The target was the bacterial RNA-binding protein KhpA.

Target sequence: MRDLLAYLVHSLVDDPQRVQLDCVETLEVSIFYVRANRGDVGRILGKQGQTIEDIRRVMEAVAARLGREVIIDMVDQSKRRSGRRRSPASS

Starting nanobody, numbered sequentially along the chain: QVQLQESGGGLVQAGGSLRLSCTASGRTSSLALMGWFRQAPGKDREFVAAINVRLGNTDNAGSVKGRFTISRDNAKNTVYLQMNSLKPEDTAVYYCAAGYLVYDFDEEDAAYWGQGTQVTVSS

Co-folded model of the target and the binder:
Amino acid sequence: MRDLLAYLVHSLVDDPQRVQLDCVETLEVSIFYVRANRGDVGRILGKQGQTIEDIRRVMEAVAARLGREVIIDMVDQSKRRSGRRRSPASS
Amino acid sequence: QVQLQESGGGLVQAGGSLRLSCTASGRTSSLALMGWFRQAPGKDREFVAAINVRLGNTDNAGSVKGRFTISRDNAKNTVYLQMNSLKPEDTAVYYCAAGYLVYDFDEEDAAYWGQGTQVTVSS
Repeated sequence: MRDLLAYLVHSLVDDPQRVQLDCVETLEVSIFYVRANRGDVGRILGKQGQTIEDIRRVMEAVAARLGREVIIDMVDQSKRRSGRRRSPASS
Repeated sequence: QVQLQESGGGLVQAGGSLRLSCTASGRTSSLALMGWFRQAPGKDREFVAAINVRLGNTDNAGSVKGRFTISRDNAKNTVYLQMNSLKPEDTAVYYCAAGYLVYDFDEEDAAYWGQGTQVTVSS
């Protein structure tokens, strides 16, 4: 699942080498955090989140064939400097 | 498009409690966070609480920690803000917000906003 997600994400961004994919695995769920700078986050999300929703649907179909759930969350790495005074949502 | 509708605001005495609700409708499947901001008269809008709608993890602003609890009913696409031990300084318009990112739920990352609901805490 990681390699497929990486392939899909890298095809959408200007700077694939700066994209970070972190995975937390349990017995039943794979949780992927896709970390990119502001410009590339927008490319992965697409208009009104349509692109990330399409990626999620593909990854969910693959996970289901493996008997697993998958969760994919997006992180904007670049805004951490500007948003430090505000409380972040944890996940 | 996503629409957010708040409810549950009102007037309450200090020390009292309120529960705010926010229902999301429309194309909600791509959302990652829902949460609350508030704006007191003459002040900037500030973060209150957020919940990851997929994982259920929560985060609260320091000023409301231990007093406010955010929760979600997935079946209803609704988030709740339980506000206990209310203080006059909690008086504000409370806005529901939703976005696509999970960290640093800044005002600029909110893609959708509700109309706001007034909470007034009398001393």

All structures and effects on binding are a model's predictions, presumably reasonable but never measured.

## Round 1: Position 59

The predicted consequence of Asp59Asn was preserved binding. This CDR2 residue made no lasting contact with the target as either acid or amide, which probably explains why its charge mattered little. The starting design was retained.

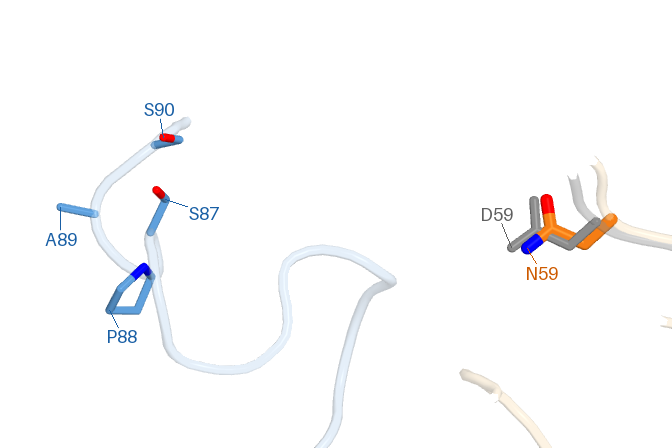
Asp59Asn with target residues Ser87 to Ser90, showing the old side chain in gray, the new one in orange and the target's residues in blue. In every panel, a dashed line is a polar contact in that particular model; the text follows the consensus of the predictions, so the two can differ.

## Round 2: Position 103

With Tyr103Pro, the modelled interface was likely better than that of the best design so far. In CDR3, the tyrosine had rested against target Val75, whereas proline only grazed it. The binder shifted, and its Asp106 now packed against target Lys79. The repositioning may have helped, but the local contacts did not explain the gain. Pro103 was carried forward.

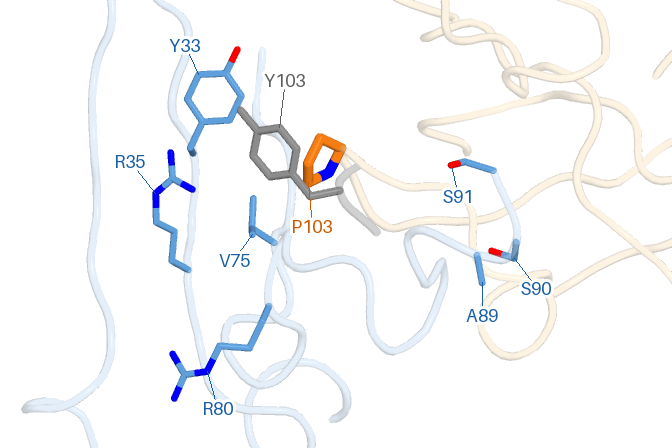
Tyr103Pro with target residues including Tyr33, Arg35, Val75 and Arg80.

## Round 3: Positions 54, 100 and 106

With Arg54Tyr/Tyr100Phe/Asp106Ala in place, the binder was predicted to fall far below the best design so far. It could not be placed reliably, so its new contacts were unknown. Previously, Arg54 in CDR2 had lain against target Arg56 and Ile71, Tyr100 in CDR3 had covered target Leu45, Gln48 and Gly49, and Asp106 had formed a salt bridge with target Lys79. With three contact sites altered together, no single mutation could be blamed, and none was kept.

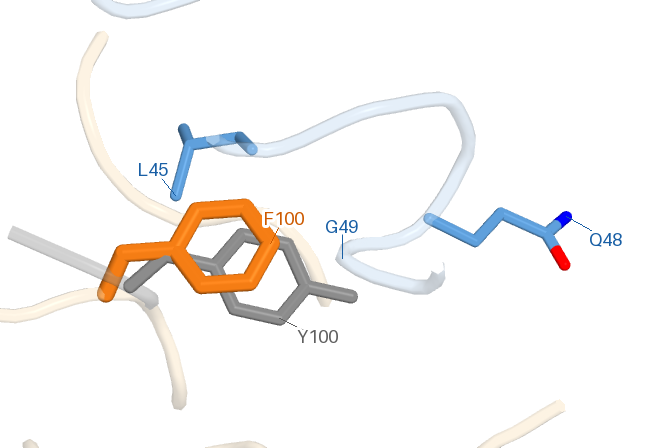
Tyr100Phe, laid onto the earlier design's pose, with target Leu45, Gln48 and Gly49.

## Round 4: Position 27

Arg27Lys was predicted to preserve binding. The CDR1 arginine had packed against target Gln50 and formed a salt bridge with target Glu53. Lysine kept the charge but only brushed target Gln48 and Gln50, and the binder's Asp106 lost its packing against target Lys79. These contacts apparently contributed little, and Arg27 stayed.

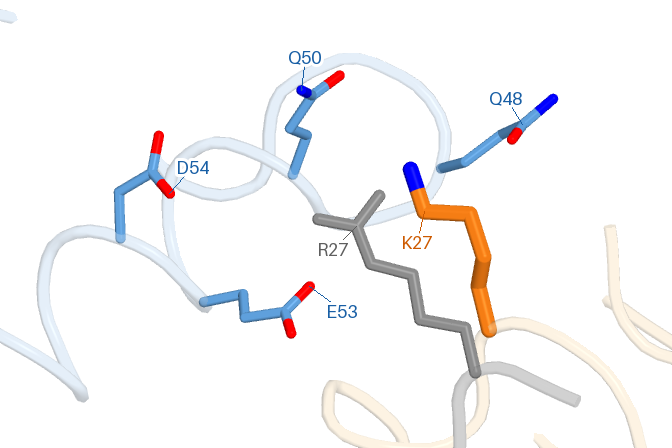
Arg27Lys with target Gln48, Gln50, Glu53 and Asp54.

## Round 5: Position 52

For Asn52Asp, the modelled interface was likely worse than that of the best design so far. The CDR2 asparagine had hydrogen-bonded to target Asp73, while aspartate put a second negative charge beside it. Repulsion probably outweighed a new hydrogen bond from the binder's Arg54 to the backbone of target Ile72. The mutation was dropped.

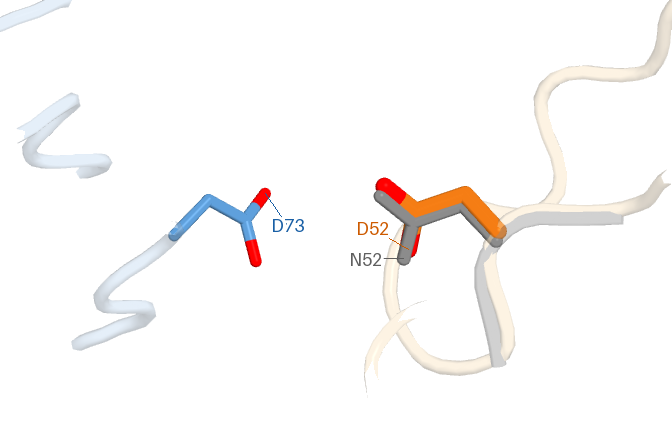
Asn52Asp with target Asp73.

## Round 6: Positions 52 and 100

With Asn52Ser/Tyr100Phe, the binder was predicted to outperform the best design so far. Serine gave up the hydrogen bond to target Asp73. Phenylalanine still covered target Leu45, Gln48 and Gly49 but, lacking a hydroxyl, lost the hydrogen bond to the Gln48 backbone.

Neither bond was therefore essential, perhaps because such bonds often merely replace those made with water. In this design the binder's Arg54 formed a salt bridge with target Asp73, so that acid still had a partner. The gain could not be assigned to either mutation, and both were carried forward.

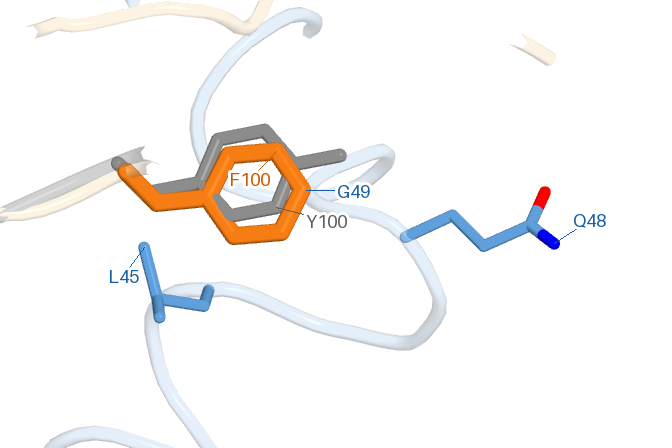
Tyr100Phe with target Leu45, Gln48 and Gly49.

## Round 7: Positions 32, 54 and 100

The predicted consequence of Ala32Tyr/Arg54Met/Phe100Leu was greatly weakened binding, with no dependable placement on the target. Ala32 in CDR1 had just reached target Arg56 and Asp73, and tyrosine may have been too bulky there. Methionine could not reproduce Arg54's salt bridge to target Asp73, and leucine removed the ring that had covered target Leu45, Gln48 and Gly49. Any of these could have contributed, and all were discarded.

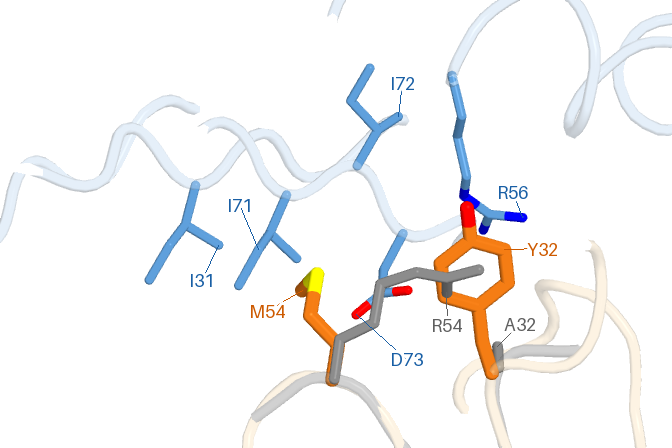
Arg54Met and Ala32Tyr, laid onto the earlier design's pose, with target Ile31, Arg56, Ile71, Ile72 and Asp73.

## Round 8: Position 30

With Ser30Ala, the modelled interface was about as good as that of the best design so far. This CDR1 residue lost its packing against target Glu53 but still touched target Gly49 and hydrogen-bonded through its backbone to target Arg56. Neither remaining contact needed a hydroxyl, which would explain the tolerance. Ser30 was retained.

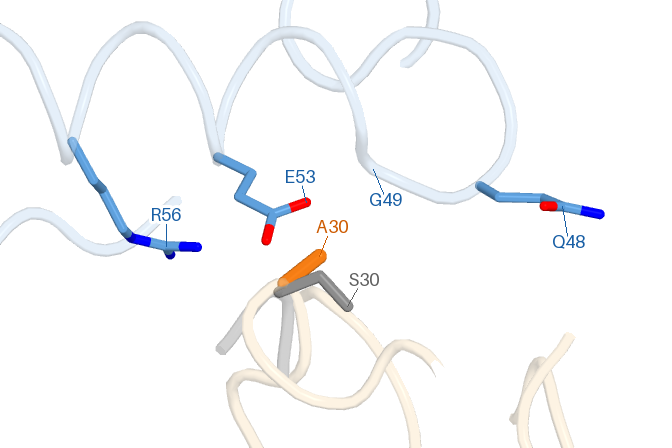
Ser30Ala with target Gln48, Gly49, Glu53 and Arg56.

## Round 9: Positions 29 and 104

With Ser29His/Asp104Gln in place, the binder was predicted to match the best design so far. Ser29 in CDR1 had hydrogen-bonded to target Glu53. Histidine instead packed against target Glu53, Arg56 and Arg57, with a backbone hydrogen bond to Arg56 and another hydrogen bond to target Glu60. In CDR3, Asp104 had skimmed target Arg81 and Gly83, whereas glutamine rested on target Ser82. The added contacts on this polar surface brought no evident benefit, and neither mutation was kept.

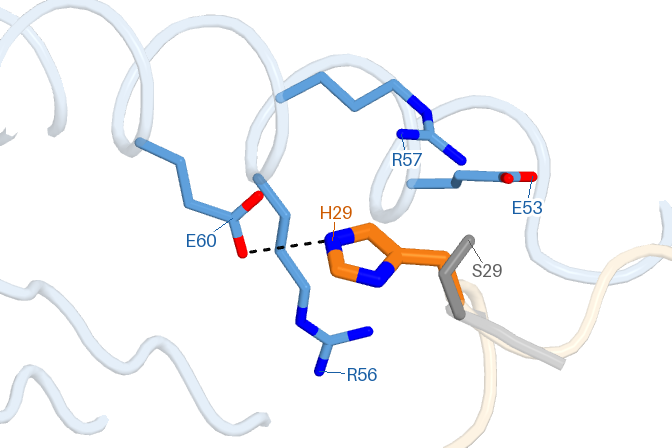
Ser29His with target Glu53, Arg56, Arg57 and Glu60.

## Round 10: Positions 31 and 104

Leu31Val/Asp104Gly was predicted to weaken binding. Leu31 in CDR1 lost a glancing contact with target Arg56, and Asp104 lost equally faint ones with target Arg81 and Gly83. Such small losses hardly explained the result, although altered loop shape or flexibility might have. The pair was dropped.

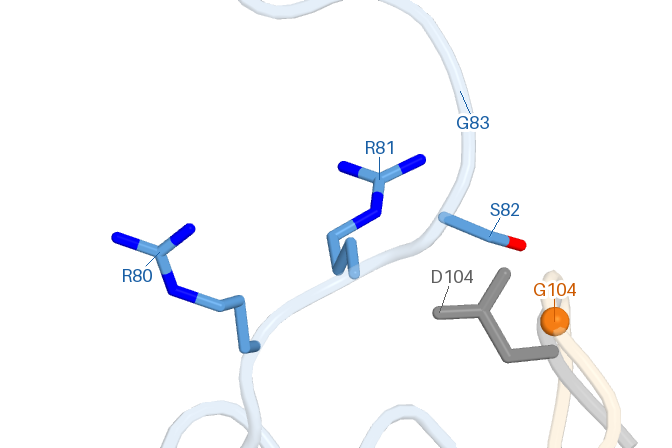
Asp104Gly with target Arg80, Arg81, Ser82 and Gly83.

## Round 11: Positions 27, 29 and 108

For Arg27Tyr/Ser29Glu/Glu108Gly, the modelled interface was likely equal to that of the best design so far. Tyr27 still packed against target Gln50 but lost arginine's salt bridges to target Glu53 and Asp54. Glu29 lay against target Glu53 without serine's hydrogen bond, and Gly108 in CDR3 gave up a salt bridge to target Lys79. The binder's Ser30 gained a hydrogen bond to the backbone of target Gln48. The lost ion pairs seemed dispensable, possibly because water screened them. Nothing was carried forward.

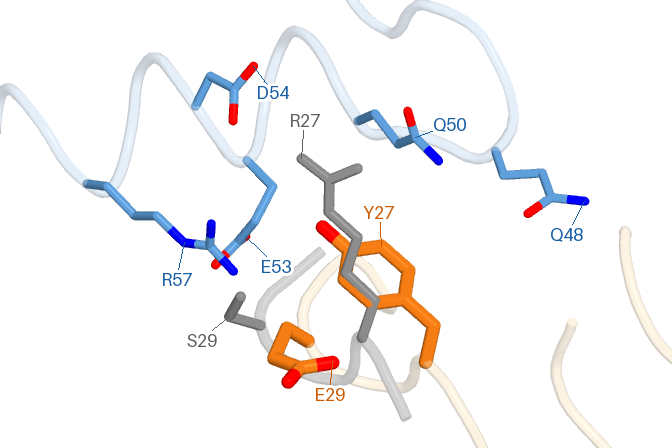
Arg27Tyr and Ser29Glu with target Gln48, Gln50, Glu53, Asp54 and Arg57.

## Round 12: Positions 100, 103 and 104

With Phe100Tyr/Pro103Tyr/Asp104Thr, the binder was predicted to match the best design so far. Tyr100 regained its hydrogen bond to the backbone of target Gln48, Tyr103 packed against target Val75, Arg81 and Ser90, and Thr104 grazed target Lys79 and Ser87. The binder shifted, and its Ser30 also bonded to that Gln48 backbone. Both original tyrosines were thus tolerated in this combination, suggesting that the advantage of Pro103 depended on its surroundings. The mutations were not adopted.

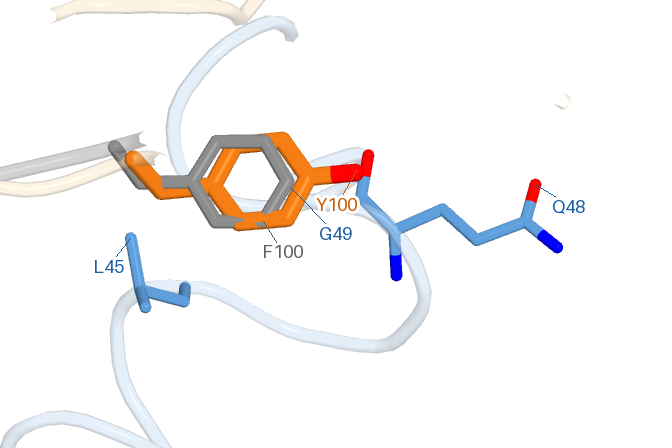
Phe100Tyr with target Leu45, Gln48 and Gly49.

## Round 13: Positions 30, 55 and 100

The predicted consequence of Ser30Gly/Leu55Ile/Phe100Tyr was weakened binding. Gly30 kept its backbone hydrogen bond to target Arg56 but no longer packed against target Gly49 and Glu53. In CDR2, Ile55 retained target Tyr33 and Ile71 but lost leucine's contact with target Ile31. Tyr100 again bonded to the backbone of target Gln48. Since that tyrosine had been tolerated in round 12, lost packing at 30 or 55 was the likelier cause. All three were dropped.

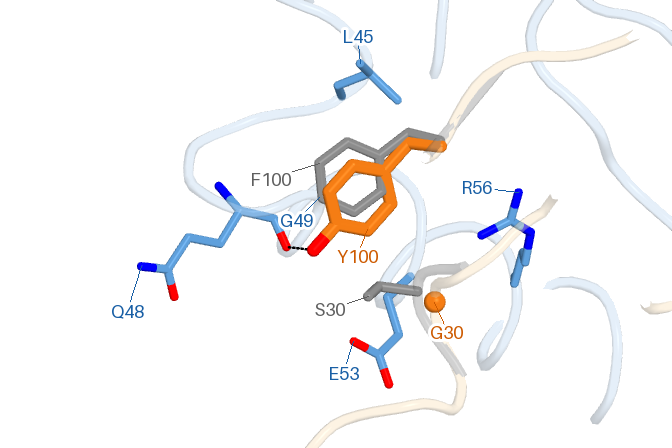
Phe100Tyr and Ser30Gly with target Leu45, Gln48, Gly49, Glu53 and Arg56.

## Round 14: Positions 57, 103 and 106

With Asn57Ile/Pro103Gly/Asp106Glu, the modelled interface was likely better than that of the best design so far. Ile57 in CDR2 lightly touched target Tyr33, where asparagine had made no lasting contact. Gly103 lost proline's faint contact with target Val75, and Glu106 only grazed target Lys79 in place of aspartate's salt bridge.

Meanwhile, the binder's Leu101 added target Leu45 to its contacts with target Val41 and Met74. A more flexible CDR3 may have settled better onto this hydrophobic surface, though no mutation was tested alone. All three were carried forward.

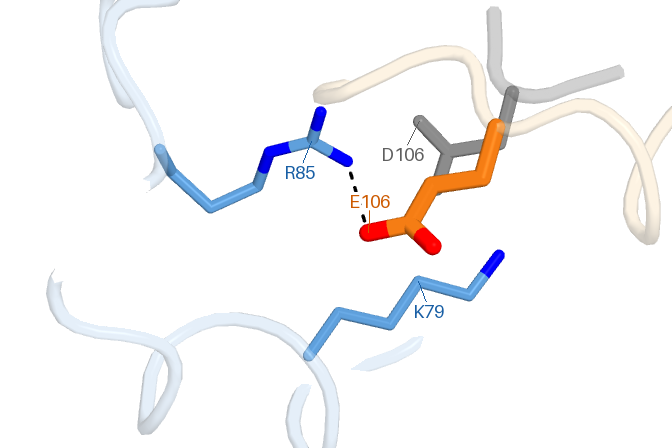
Asp106Glu with target Lys79 and Arg85.

## Round 15: Positions 30, 101 and 102

With Ser30His/Leu101Glu/Val102Tyr in place, the binder was predicted to fall far short of the best design so far, and its position became uncertain. Ser30 had packed against target Gly49, and Leu101 against target Val41, Leu45 and Met74. Val102 had touched target Tyr33 and Asp73 while forming a backbone-to-backbone hydrogen bond with Met74 in a target strand. Placing a charge on the hydrophobic patch was probably costly, and either new ring may have caused crowding. These effects could not be separated, and the set was discarded.

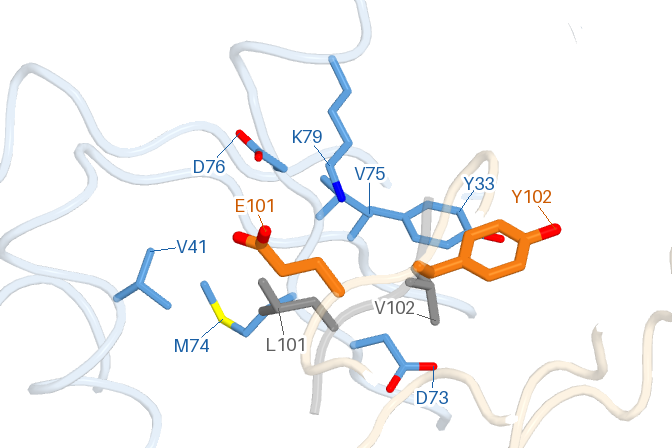
Leu101Glu and Val102Tyr with target residues including Tyr33, Val41, Asp73 and Met74.

## Round 16: Positions 32, 59 and 100

Ala32Arg/Asp59Asn/Phe100Trp was predicted to weaken binding greatly. Arg32 formed a salt bridge with target Asp73, which alanine had only grazed, and bonded to the backbone of target Ile72, but it also approached the like-charged target Arg56. Trp100 covered the same target residues as phenylalanine, and position 59 remained out of contact.

The binder shifted, parting its Ser30 from target Gly49 and its Arg54 from target Arg56, and bringing its Glu108 near the like-charged target Asp76. Bulk at 32 or 100 may have displaced it. None of the mutations was kept.

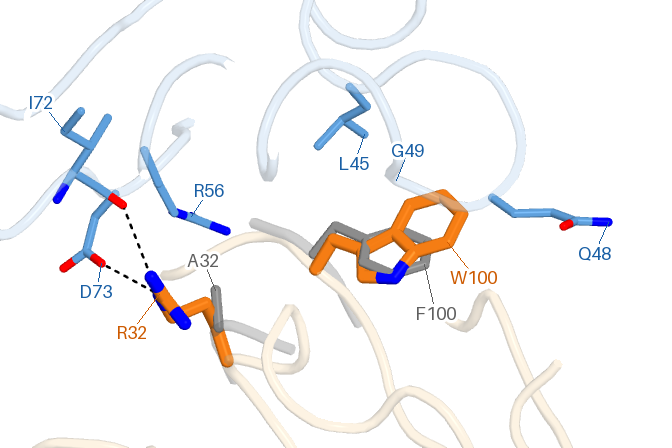
Phe100Trp and Ala32Arg with target Leu45, Gln48, Gly49, Arg56, Ile72 and Asp73.

## Round 17: Position 100

For Phe100Thr, the modelled interface was likely much worse than that of the best design so far. Threonine still reached target Leu45 but lost target Gln48 and Gly49, and new packing of the binder's Leu55 against target Tyr33 did not compensate. Because glycine leaves its backbone exposed, a flat ring probably covered this loop in a way that a short, branched side chain could not. Phe100 stayed.

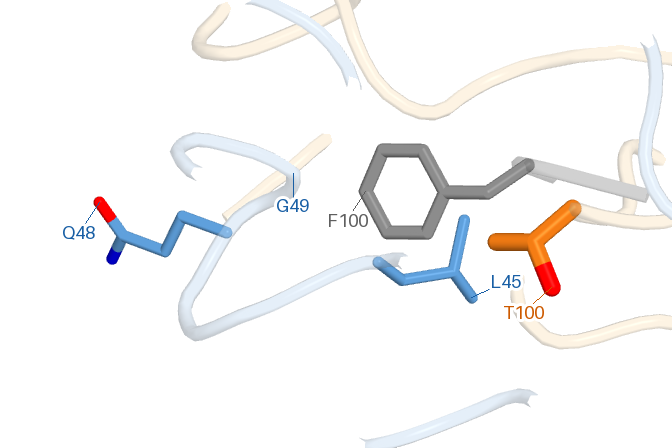
Phe100Thr with target Leu45, Gln48 and Gly49.

## Round 18: Position 104

With Asp104Gln, the binder was predicted to match the best design so far. Aspartate had no lasting target contact in this design, and glutamine only brushed target Lys79, suggesting a peripheral position. Asp104 was retained.

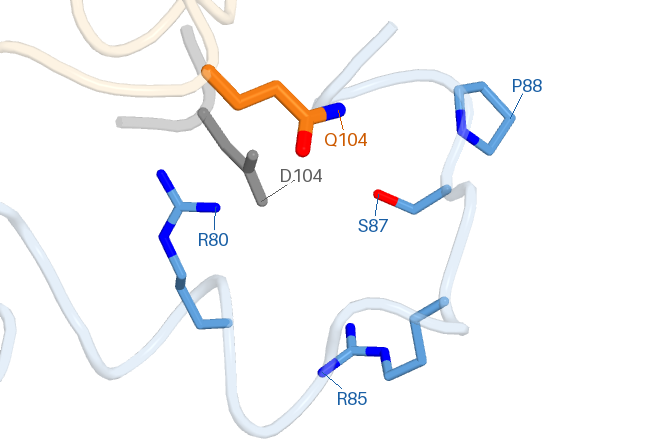
Asp104Gln with target Arg80, Arg85, Ser87 and Pro88.

## What the predictions favored

The best design overall came from round 14 and differed from the start by Asn52Ser/Asn57Ile/Tyr100Phe/Tyr103Gly/Asp106Glu. It was predicted to bind far better than the starting nanobody, with a confidently modelled interface.

Final sequence: QVQLQESGGGLVQAGGSLRLSCTASGRTSSLALMGWFRQAPGKDREFVAAISVRLGITDNAGSVKGRFTISRDNAKNTVYLQMNSLKPEDTAVYYCAAGFLVGDFEEEDAAYWGQGTQVTVSS

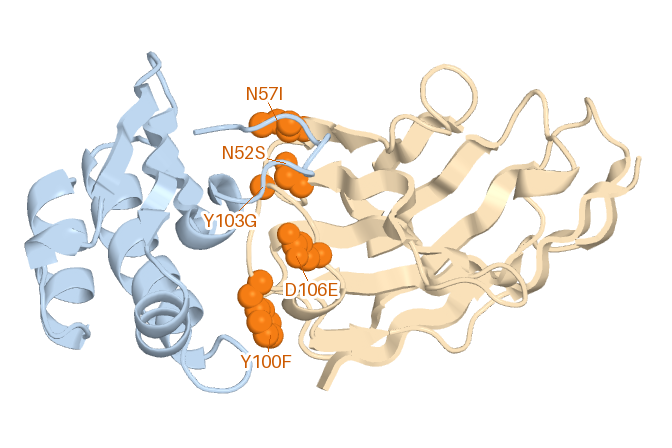
The final complex, with the target in pale blue, the binder in pale orange and the side chains that differ from the start as orange spheres.

The predictions favored an interface centered on binder positions 100 to 102. Position 100 called for a phenylalanine or tyrosine ring over target Leu45, Gln48 and Gly49. Hydrophobic Leu101 covered target Val41, Leu45 and Met74, while compact Val102 lay against target Tyr33 and Asp73 and bonded to the Met74 backbone. In support, Leu55 packed against target Ile31 and Ile71, Arg54 paired with target Asp73 despite the nearby Arg56, and a small serine or alanine at 30 touched target Gly49. Apart from positions 30 and 100, these preferences rested on contacts and combined mutations.

At the rim, the binder's Glu108 and Asp109 formed salt bridges with target Arg38 and Lys79, respectively, although Asp109 also lay near target Asp76. Binder positions 27, 29, 59 and 104 accepted several changes without predicted gain, and position 103 did not need a large side chain.

The predictions argued most directly against an acid at binder position 52, beside target Asp73, and against shrinking position 100 to threonine. Less certainly, they disfavored bulk at 32, replacing Arg54, a charge at 101 and a large ring at 102. Overall, they favored close hydrophobic packing at the center over additional polar contacts at the edge.